A protein surface that mixes aromatic and aliphatic side chains with charged groups and stretches of loop poses a difficult chemical problem. A partner must cover the nonpolar patches without crowding them, while compensating the polar groups that it removes from water. This problem was examined for a site on the DUF985 domain-containing protein of Polysphondylium violaceum, using a 71-residue minibinder. All structures and binding effects were model predictions, and experiments might show otherwise.

The target sequence was: MNTKEYWIEKLKLVPHFEGGYYRETIKSKELVKVGDKPEKKLFSCIYFLMDVSDSACFHSVKCDEMWYFHYGSCLNVHCLKPDGSYELVRLGNNPDNGEVFQSCIQSNNIFGAAVEKDSEFGFAIASIQVMPGFDMSDFKLYPRSKLLEMFTDQKTIINQMAQEDPSMNQEKPLPISE

The starting binder sequence was: MLKNFGPGTKEGRKRVIEGLEGVLKYLEEYEPDEKEKIKEIKKYLKILKKDKVSKKEWNESVEFVMELQHI

Computed backbone of the complex, before any changes:
């Protein structure tokens, strides 16, 4: 049985500061201009490993993302669509459970991701290709209160996946000097 | 969590350090010719491991790791 640590080493993955493990595998040298936006790389691609203890909170990017499942537990991608509806994309290798090998998460979705808790592996590995290439100016994180205003019929998934306010029982922040 | 740009929290500083250390280890082993990037990562690791980190130092470190680990 190949463990999470086996795959981190074999794929040369590094921790991401926002959670999970990744490595950029392909970076296009070609540039493209889409609409009025500055030029961007034509695409980029990463390996991405998410542990069951990690999650990607609801966020948006201004590009399409192709997600390709490779190994491990079912990787759930939770999508809030512009029309107010919710879609669950289940990435995995068991079609009898409604799992698909690949899916496109469109640029106009607000989405988050988590590994299914009843998984045998406790982690999932995917490739993510973004088109055009990712830029931090395209990224937006959505707090719970804003999502609840935008999606009145989706309270359960928003409470589960949105960025939370700080807990009342937390340690004080580390000192930051002026 | 996908993004942690709040005040310099214990968890936030830990995550930024872990990201920088991961990239540093990768570069030193597989891309040692990236000498300026390696030097820059080491600079921010030294800053972030101090007992106190200024607000300016924190903001610069977060900006650096965001550019370094863009997805």
């Amino acid at each position: 049985m190949n463990t999470k640590e086996y795959w981190i080493e074999k794929l040369k993955l590094v921790p991401h500061f926002e959670g999970g493990y990744y490595r950029e595998t392909i970076k296009s040298k070609e540039l493209v201009k889409v609409g009025d936006k500055p030029e961007k790389k034509l695409f980029s691609c990463i390996y991405f490993l998410m542990d069951v203890s990690d999650s990607a909170c609801f966020h948006s990017v201004k590009c399409d993302e192709m997600w390709y499942f490779h190994y491990g537990s079912c990787l759930n991608v939770h999508c809030l669509k512009p029309d107010g509806s919710y879609e669950l994309v289940r990435l995995g290798n068991n079609p009898d459970n409604g799992e698909v090998f690949q899916s496109c998460i469109q640029s106009n979705n607000i989405f988050g991701a988590a590994v299914e808790k009843d998984s045998e592996f406790g982690f999932a590995i995917a490739s993510i290709q973004v088109m055009p290439g990712f830029d931090m100016s395209d990224f937006k994180l959505y707090p719970r209160s804003k999502l609840l205003e935008m999606f009145t019929d989706q309270k359960t998934i928003i409470n589960q996946m949105a960025q939370e306010d700080p807990s009342m029982n937390q340690e004080k922040p580390l000192p930051i000097s002026e | 969590m996908l993004k942690n740009f709040g005040p310099g929290t214990k968890e936030g500083r830990k995550r930024v350090i872990e990201g920088l250390e991961g990239v540093l280890k990768y570069l030193e082993e597989y891309e040692p010719d990236e000498k300026e990037k390696i030097k820059e990562i080491k600079k921010y690791l030294k800053i972030l491991k101090k007992d106190k980190v200024s607000k300016k130092e924190w903001n610069e470190s977060v900006e650096f790791v965001m550019e370094l680990q863009h997805i």

In the starting complex, binder F5, R15, V65 and M66 gathered around target F17, and binder Q69 hydrogen-bonded to the adjoining target backbone. Further along the binder's first helix, Y26 and Y30 lay against target K12. Each mutant was compared with the template, meaning the best design obtained up to that point, initially the starting binder.

The first mutant, R13->E/G22->D, altered the binder's first helix, where R13 had no persistent target contact and G22 grazed target V14 and P15. Relative to the template, predicted binding was much weaker, and the edits were discarded. The mutant could not be placed on the target with confidence. A carboxylate forced against the nonpolar V14 and P15 would plausibly be costly, although the two edits could not be separated in this comparison.

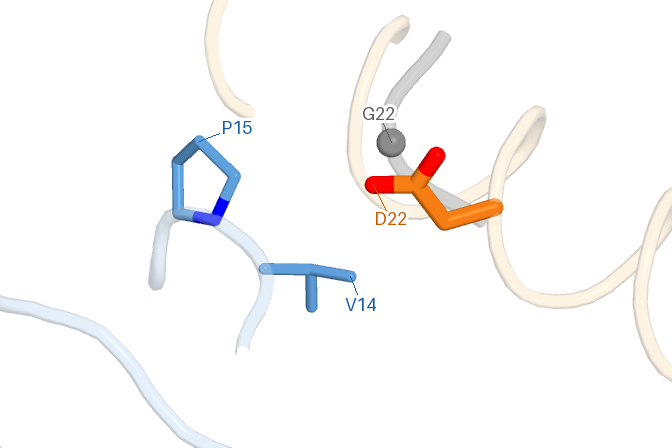
G22->D is shown near target V14 and P15, with the old residue in gray, the new side chain in orange and target residues in blue. Each close-up shows one of several predicted models, with close polar atoms joined by dashes; the discussion ignores those that don't recur across predictions.

The edit G19->F placed an aromatic ring one turn earlier in that helix, where the glycine had made only glancing contact with target P15. According to the model, it probably lowered affinity greatly, and it was rejected. Again, no reliable bound arrangement emerged. The helix presumably approached the target too closely here to accommodate so large a side chain.

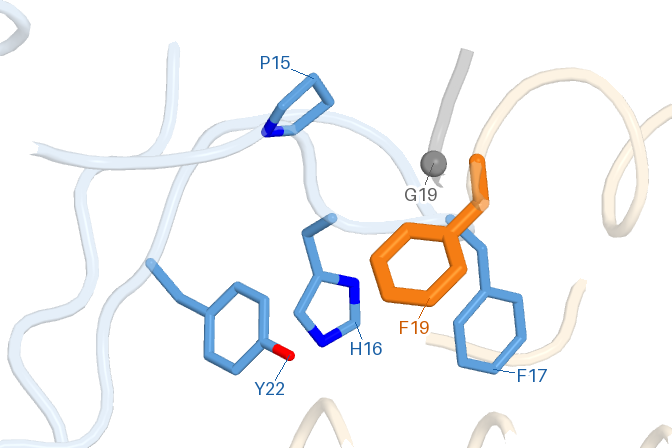
G19->F is shown with target P15, H16, F17 and Y22.

Near the start of the same helix, K10->E reversed the charge of a binder residue with no lasting target contact. This made predicted binding stronger, and the mutant became the template. E10 formed a backbone-to-backbone hydrogen bond with target K172 and rested against K172 and L174. Binder V53 and W58 also engaged target L174, and V53 bonded to the backbone of target P175, while binder M1 lost its backbone bond to target E18. Removing a positive charge near K172 may have allowed the target's C-terminal segment to settle onto the binder.

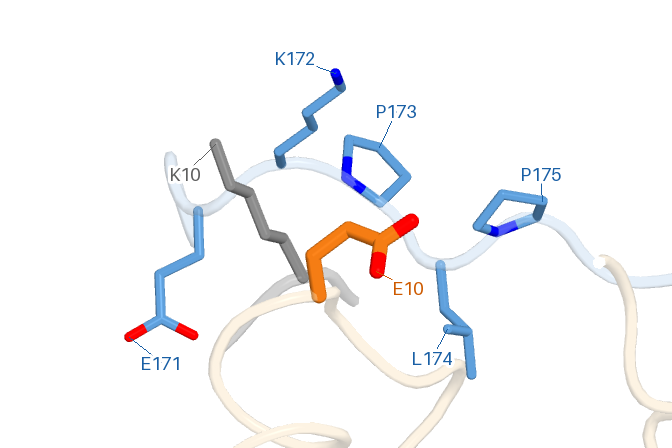
K10->E is shown beside the target segment from E171 to P175.

The edit I71->P changed the binder's C-terminal residue, which had leaned on target I46. It was predicted to be favorable for binding and was carried forward. P71 retained the I46 contact, reached target V130 and hydrogen-bonded through its backbone to target S44. Binder H70 gained a hydrogen bond to target E18 and binder V23 met target Y22, although binder V53 left target L174. Proline restricts backbone rotation, and it may have held the terminus in a shape suited to these interactions.

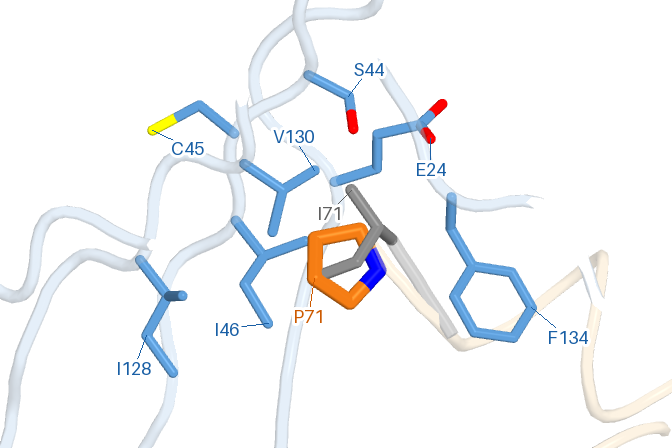
I71->P is shown among target E24, S44, C45, I46, I128, V130 and F134.

With G19->A, the binder glycine that skimmed target P15 received a methyl group. The resulting sequence was predicted to bind about as tightly as the template, which was kept. A19 touched target F17, but the contact between binder V23 and target Y22 disappeared. The position apparently had room for a methyl group, though not for a phenyl ring, and the altered contacts brought no net benefit.

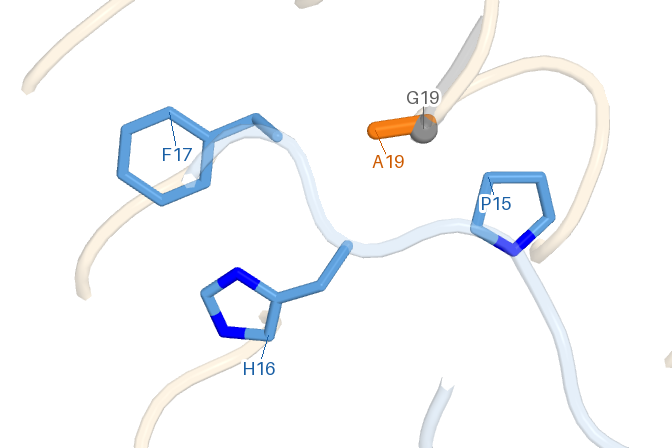
G19->A is shown with target P15, H16 and F17.

The mutant L2->A/V53->N changed two binder loops. L2 had rested on target E18, and V53 had formed backbone hydrogen bonds with target P175 and S177. Against the template, predicted binding was weaker, and neither edit was retained. The binder shifted, bringing A2 against target H59 and F139 and leaving N53 without a stable partner. Binder T9 and E10 also lost their hydrogen bonds to target E171 and K172. A loosened hold on the target's C-terminal segment was a likely cause, but it could not be assigned to either edit alone.

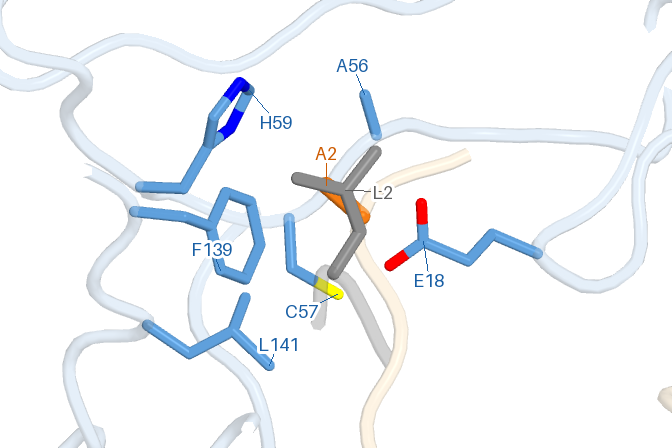
L2->A is shown with target E18, A56, C57, H59, F139 and L141.

In the binder's third helix, Q69->F replaced a glutamine that hydrogen-bonded to the backbone of target P15 and F17, bonded through its own backbone to target H16, and lay against target H16, F17 and Y22. The model indicated that this probably lowered affinity, so the glutamine stayed. F69 covered the same three side chains but made none of the hydrogen bonds. New contacts elsewhere, including one between binder W58 and target I176, evidently did not compensate, suggesting that this position needed polar complementarity as well as packing.

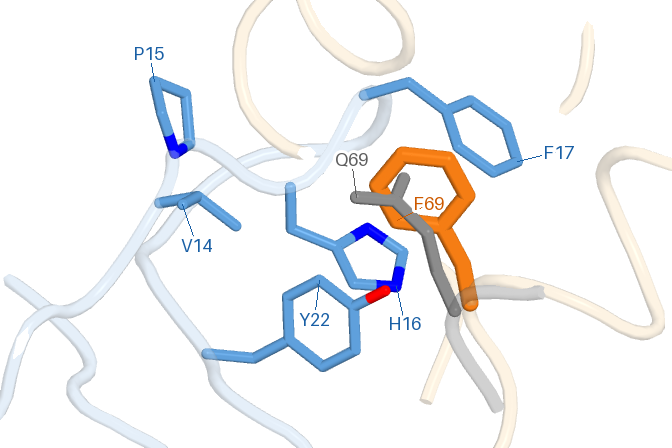
Q69->F is shown with target V14, P15, H16, F17 and Y22.

One turn away, V65->L enlarged a binder side chain that sat against target F17. The edit made predicted binding much weaker and was dropped. L65 still touched F17, and the only loss noted was the contact between binder V23 and target Y22. The contacts did not explain so large an effect, although the longer leucine may have fitted poorly into a confined space.

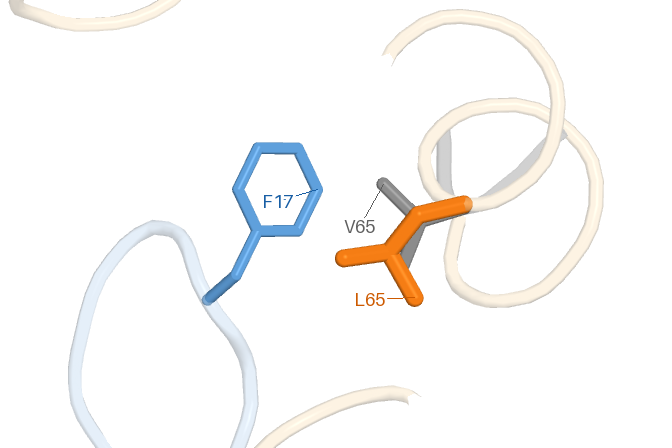
V65->L is shown against target F17.

The edit H70->F concerned the binder's terminal loop, where the histidine hydrogen-bonded to target E18 and contacted target F134 and F139. It was computed to be unfavorable for binding and was not adopted. F70 kept both aromatic neighbors and also lay against target H16, F17 and E18, but it could not hydrogen-bond to the carboxylate. Binder R15 lost its bond to the target F17 backbone as well. Broader packing seemed a poor exchange for these polar interactions.

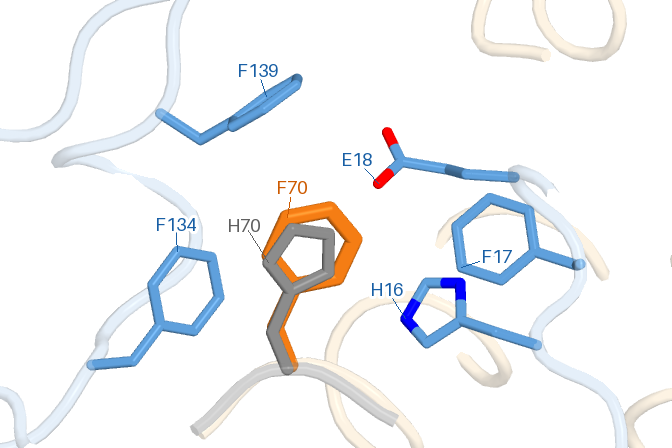
H70->F is shown among target H16, F17, E18, F134 and F139.

With R15->D, the binder's first helix lost an arginine that, in this template, hydrogen-bonded to the backbone of target F17 and formed a salt bridge with target E171. The mutant was predicted to bind far more loosely and was set aside. D15 scarcely reached F17, and binder K52 came away from target P175. Aspartate was probably too short to link the two target regions, and its charge would be expected to repel E171.

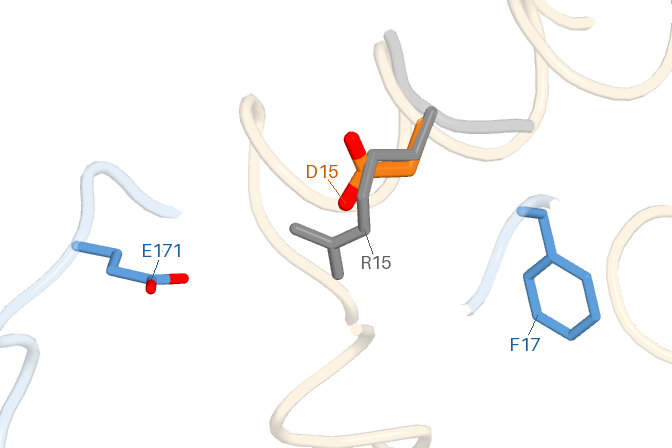
R15->D is shown with target F17 and E171.

The edit G22->T introduced a branched, uncharged side chain where the binder glycine brushed target V14 and P15. Compared with the template, predicted binding was much weaker, and glycine was retained. The model found no dependable placement for this mutant. Since the earlier aspartate mutant had behaved similarly, lack of space offered a simpler common explanation than charge.

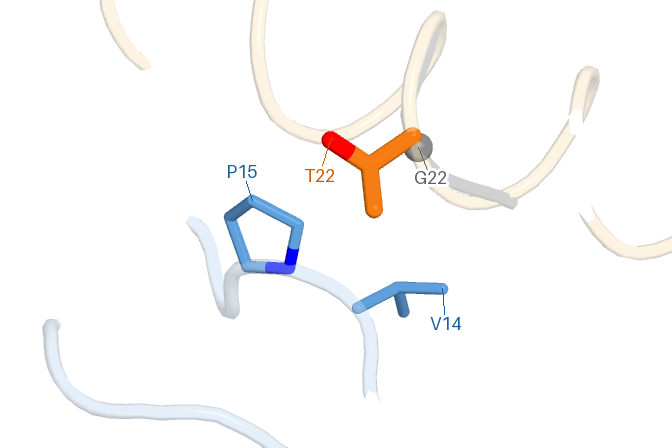
G22->T is shown near target V14 and P15, with the mutant superimposed on the template's pose.

In E10->M/M66->F, the first edit replaced the binder glutamate that bonded to the target K172 backbone and contacted K172, L174 and P175. The second replaced a third-helix methionine lying on target F17, M136 and F139. Per the model, the pair probably left affinity essentially unaltered, and the template stood. M10 preserved the glutamate's contacts, while F66 added target F134 to those of the methionine, with mixed gains and losses elsewhere. Unless the edits offset each other, position 10 did not require a negative charge, consistent with the earlier gain arising from removal of the lysine.

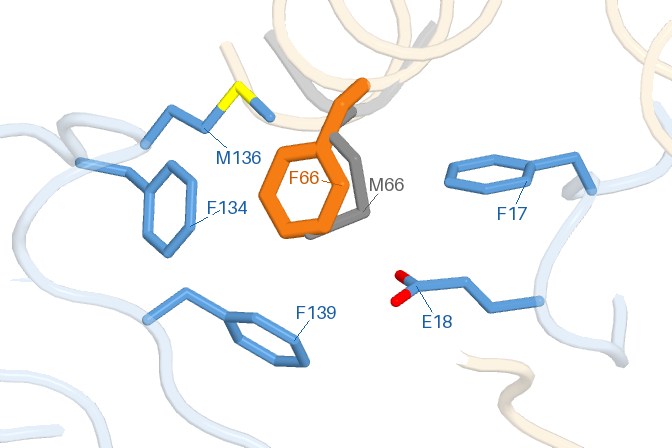
M66->F is shown with target F17, E18, F134, M136 and F139.

The mutant G19->A/V23->E combined two first-helix edits, at the glycine bordering target P15 and the valine touching target Y22. Together they made predicted binding stronger, and both entered the template. A19 contacted target F17, while E23 lay along target V14 and hydrogen-bonded to Y22. Binder Y26, H70 and P71 gained contacts with target V14, F17 and E24, respectively. Binder E67 lost a bond to the target M136 backbone but also moved away from the like charge of target D135. Because G19->A alone had been neutral on the same template, the gain probably came from E23, whose carboxylate suited a tyrosine hydroxyl, although it may have depended on A19.

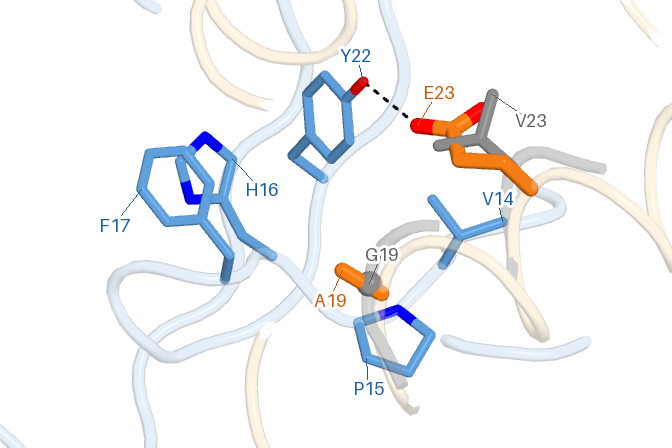
V23->E and G19->A are shown with target V14, P15, H16, F17 and Y22.

The edit K52->P altered a binder loop residue that rested on target P175. It was predicted to be neutral for binding and was not carried forward. P52 made no sustained target contact, which suggested that the lysine's packing had contributed little.

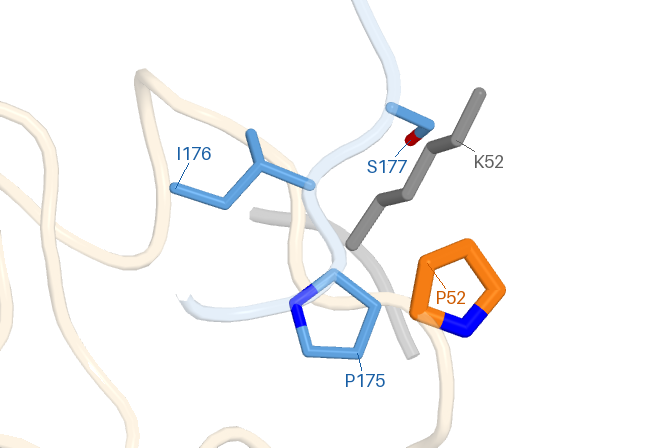
K52->P is shown beside target P175, I176 and S177.

With Q69->E, a carboxylate replaced the binder amide that lay among target H16, F17 and Y22 and bonded to the backbone of P15 and F17. This sequence was predicted to bind much more loosely, and it was rejected. E69 kept the packing and hydrogen-bonded to H16 and the F17 backbone, but the P15 bond was lost, as were the contacts of binder F5 and H70 with target F17. An amide can both donate and accept hydrogen bonds, whereas a carboxylate only accepts them. The missing donor and a partly buried charge probably outweighed the similarity in shape.

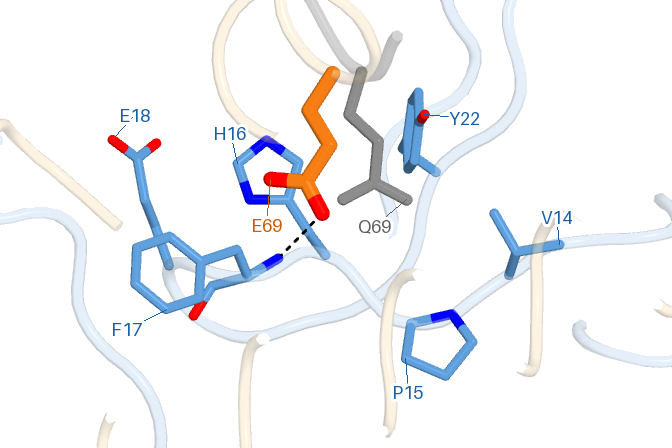
Q69->E is shown with target V14, P15, H16, F17, E18 and Y22.

The edit E63->Q neutralized a third-helix binder residue that had no consistent target contact. Predicted binding was roughly equivalent to that of the template, which remained unchanged. Q63 only brushed target M136, so the position appeared peripheral.

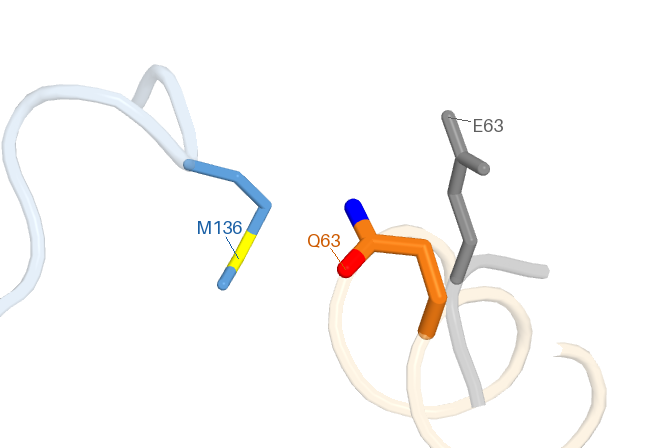
E63->Q is shown near target M136.

The edit Q69->R put a long, cationic side chain in place of the binder glutamine bonded to target P15, H16 and F17. According to the model, it probably reduced affinity sharply, and it was not kept. R69 contacted target H16 and Y22 and formed a salt bridge with target E18, but the glutamine's hydrogen bonds vanished, and binder H70 lost its own bond to E18. Arginine may have displaced a useful partner while leaving the target backbone unsatisfied. Like phenylalanine and glutamate, it failed to reproduce the amide's bonding pattern.

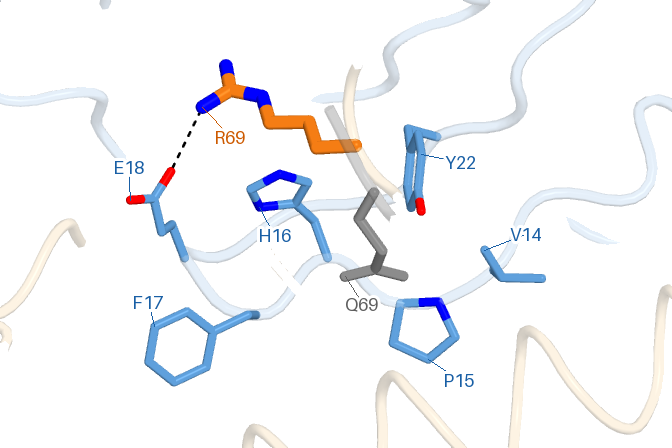
Q69->R is shown with target V14, P15, H16, F17, E18 and Y22.

The best design overall carried K10->E/G19->A/V23->E/I71->P. It was predicted to bind far better than the starting binder, and its interface was modelled with confidence.

Its sequence was: MLKNFGPGTEEGRKRVIEALEGELKYLEEYEPDEKEKIKEIKKYLKILKKDKVSKKEWNESVEFVMELQHP

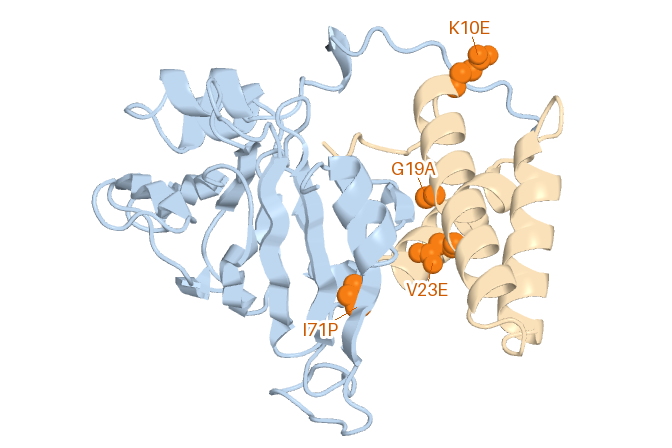
The final complex is shown with the target in pale blue, the binder in pale orange and the side chains that differ from the start as orange spheres.

Taken together, the predictions favored a close fit around target V14 to E18, with F17 enclosed by binder F5, A19, V65, M66 and H70. Binder position 69 called for a neutral amide to pair with the target backbone, position 65 for valine rather than leucine, position 19 for glycine or alanine, and position 22 for glycine. Around this core, the model preferred histidine at binder position 70 to bond with target E18, glutamate at 23 to bond with target Y22, arginine over aspartate at 15, and proline at the C-terminus. The target's segment from E171 to S177 provided a second anchor, held largely through backbone hydrogen bonds from binder G8, E10, V53 and S54 and by packing on target L174, with glutamate preferred to lysine at binder position 10. The predictions argued against adding bulk where the binder's helices approached the target closely, placing a charge at binder position 69, and trading well-placed hydrogen bonds for aromatic contact.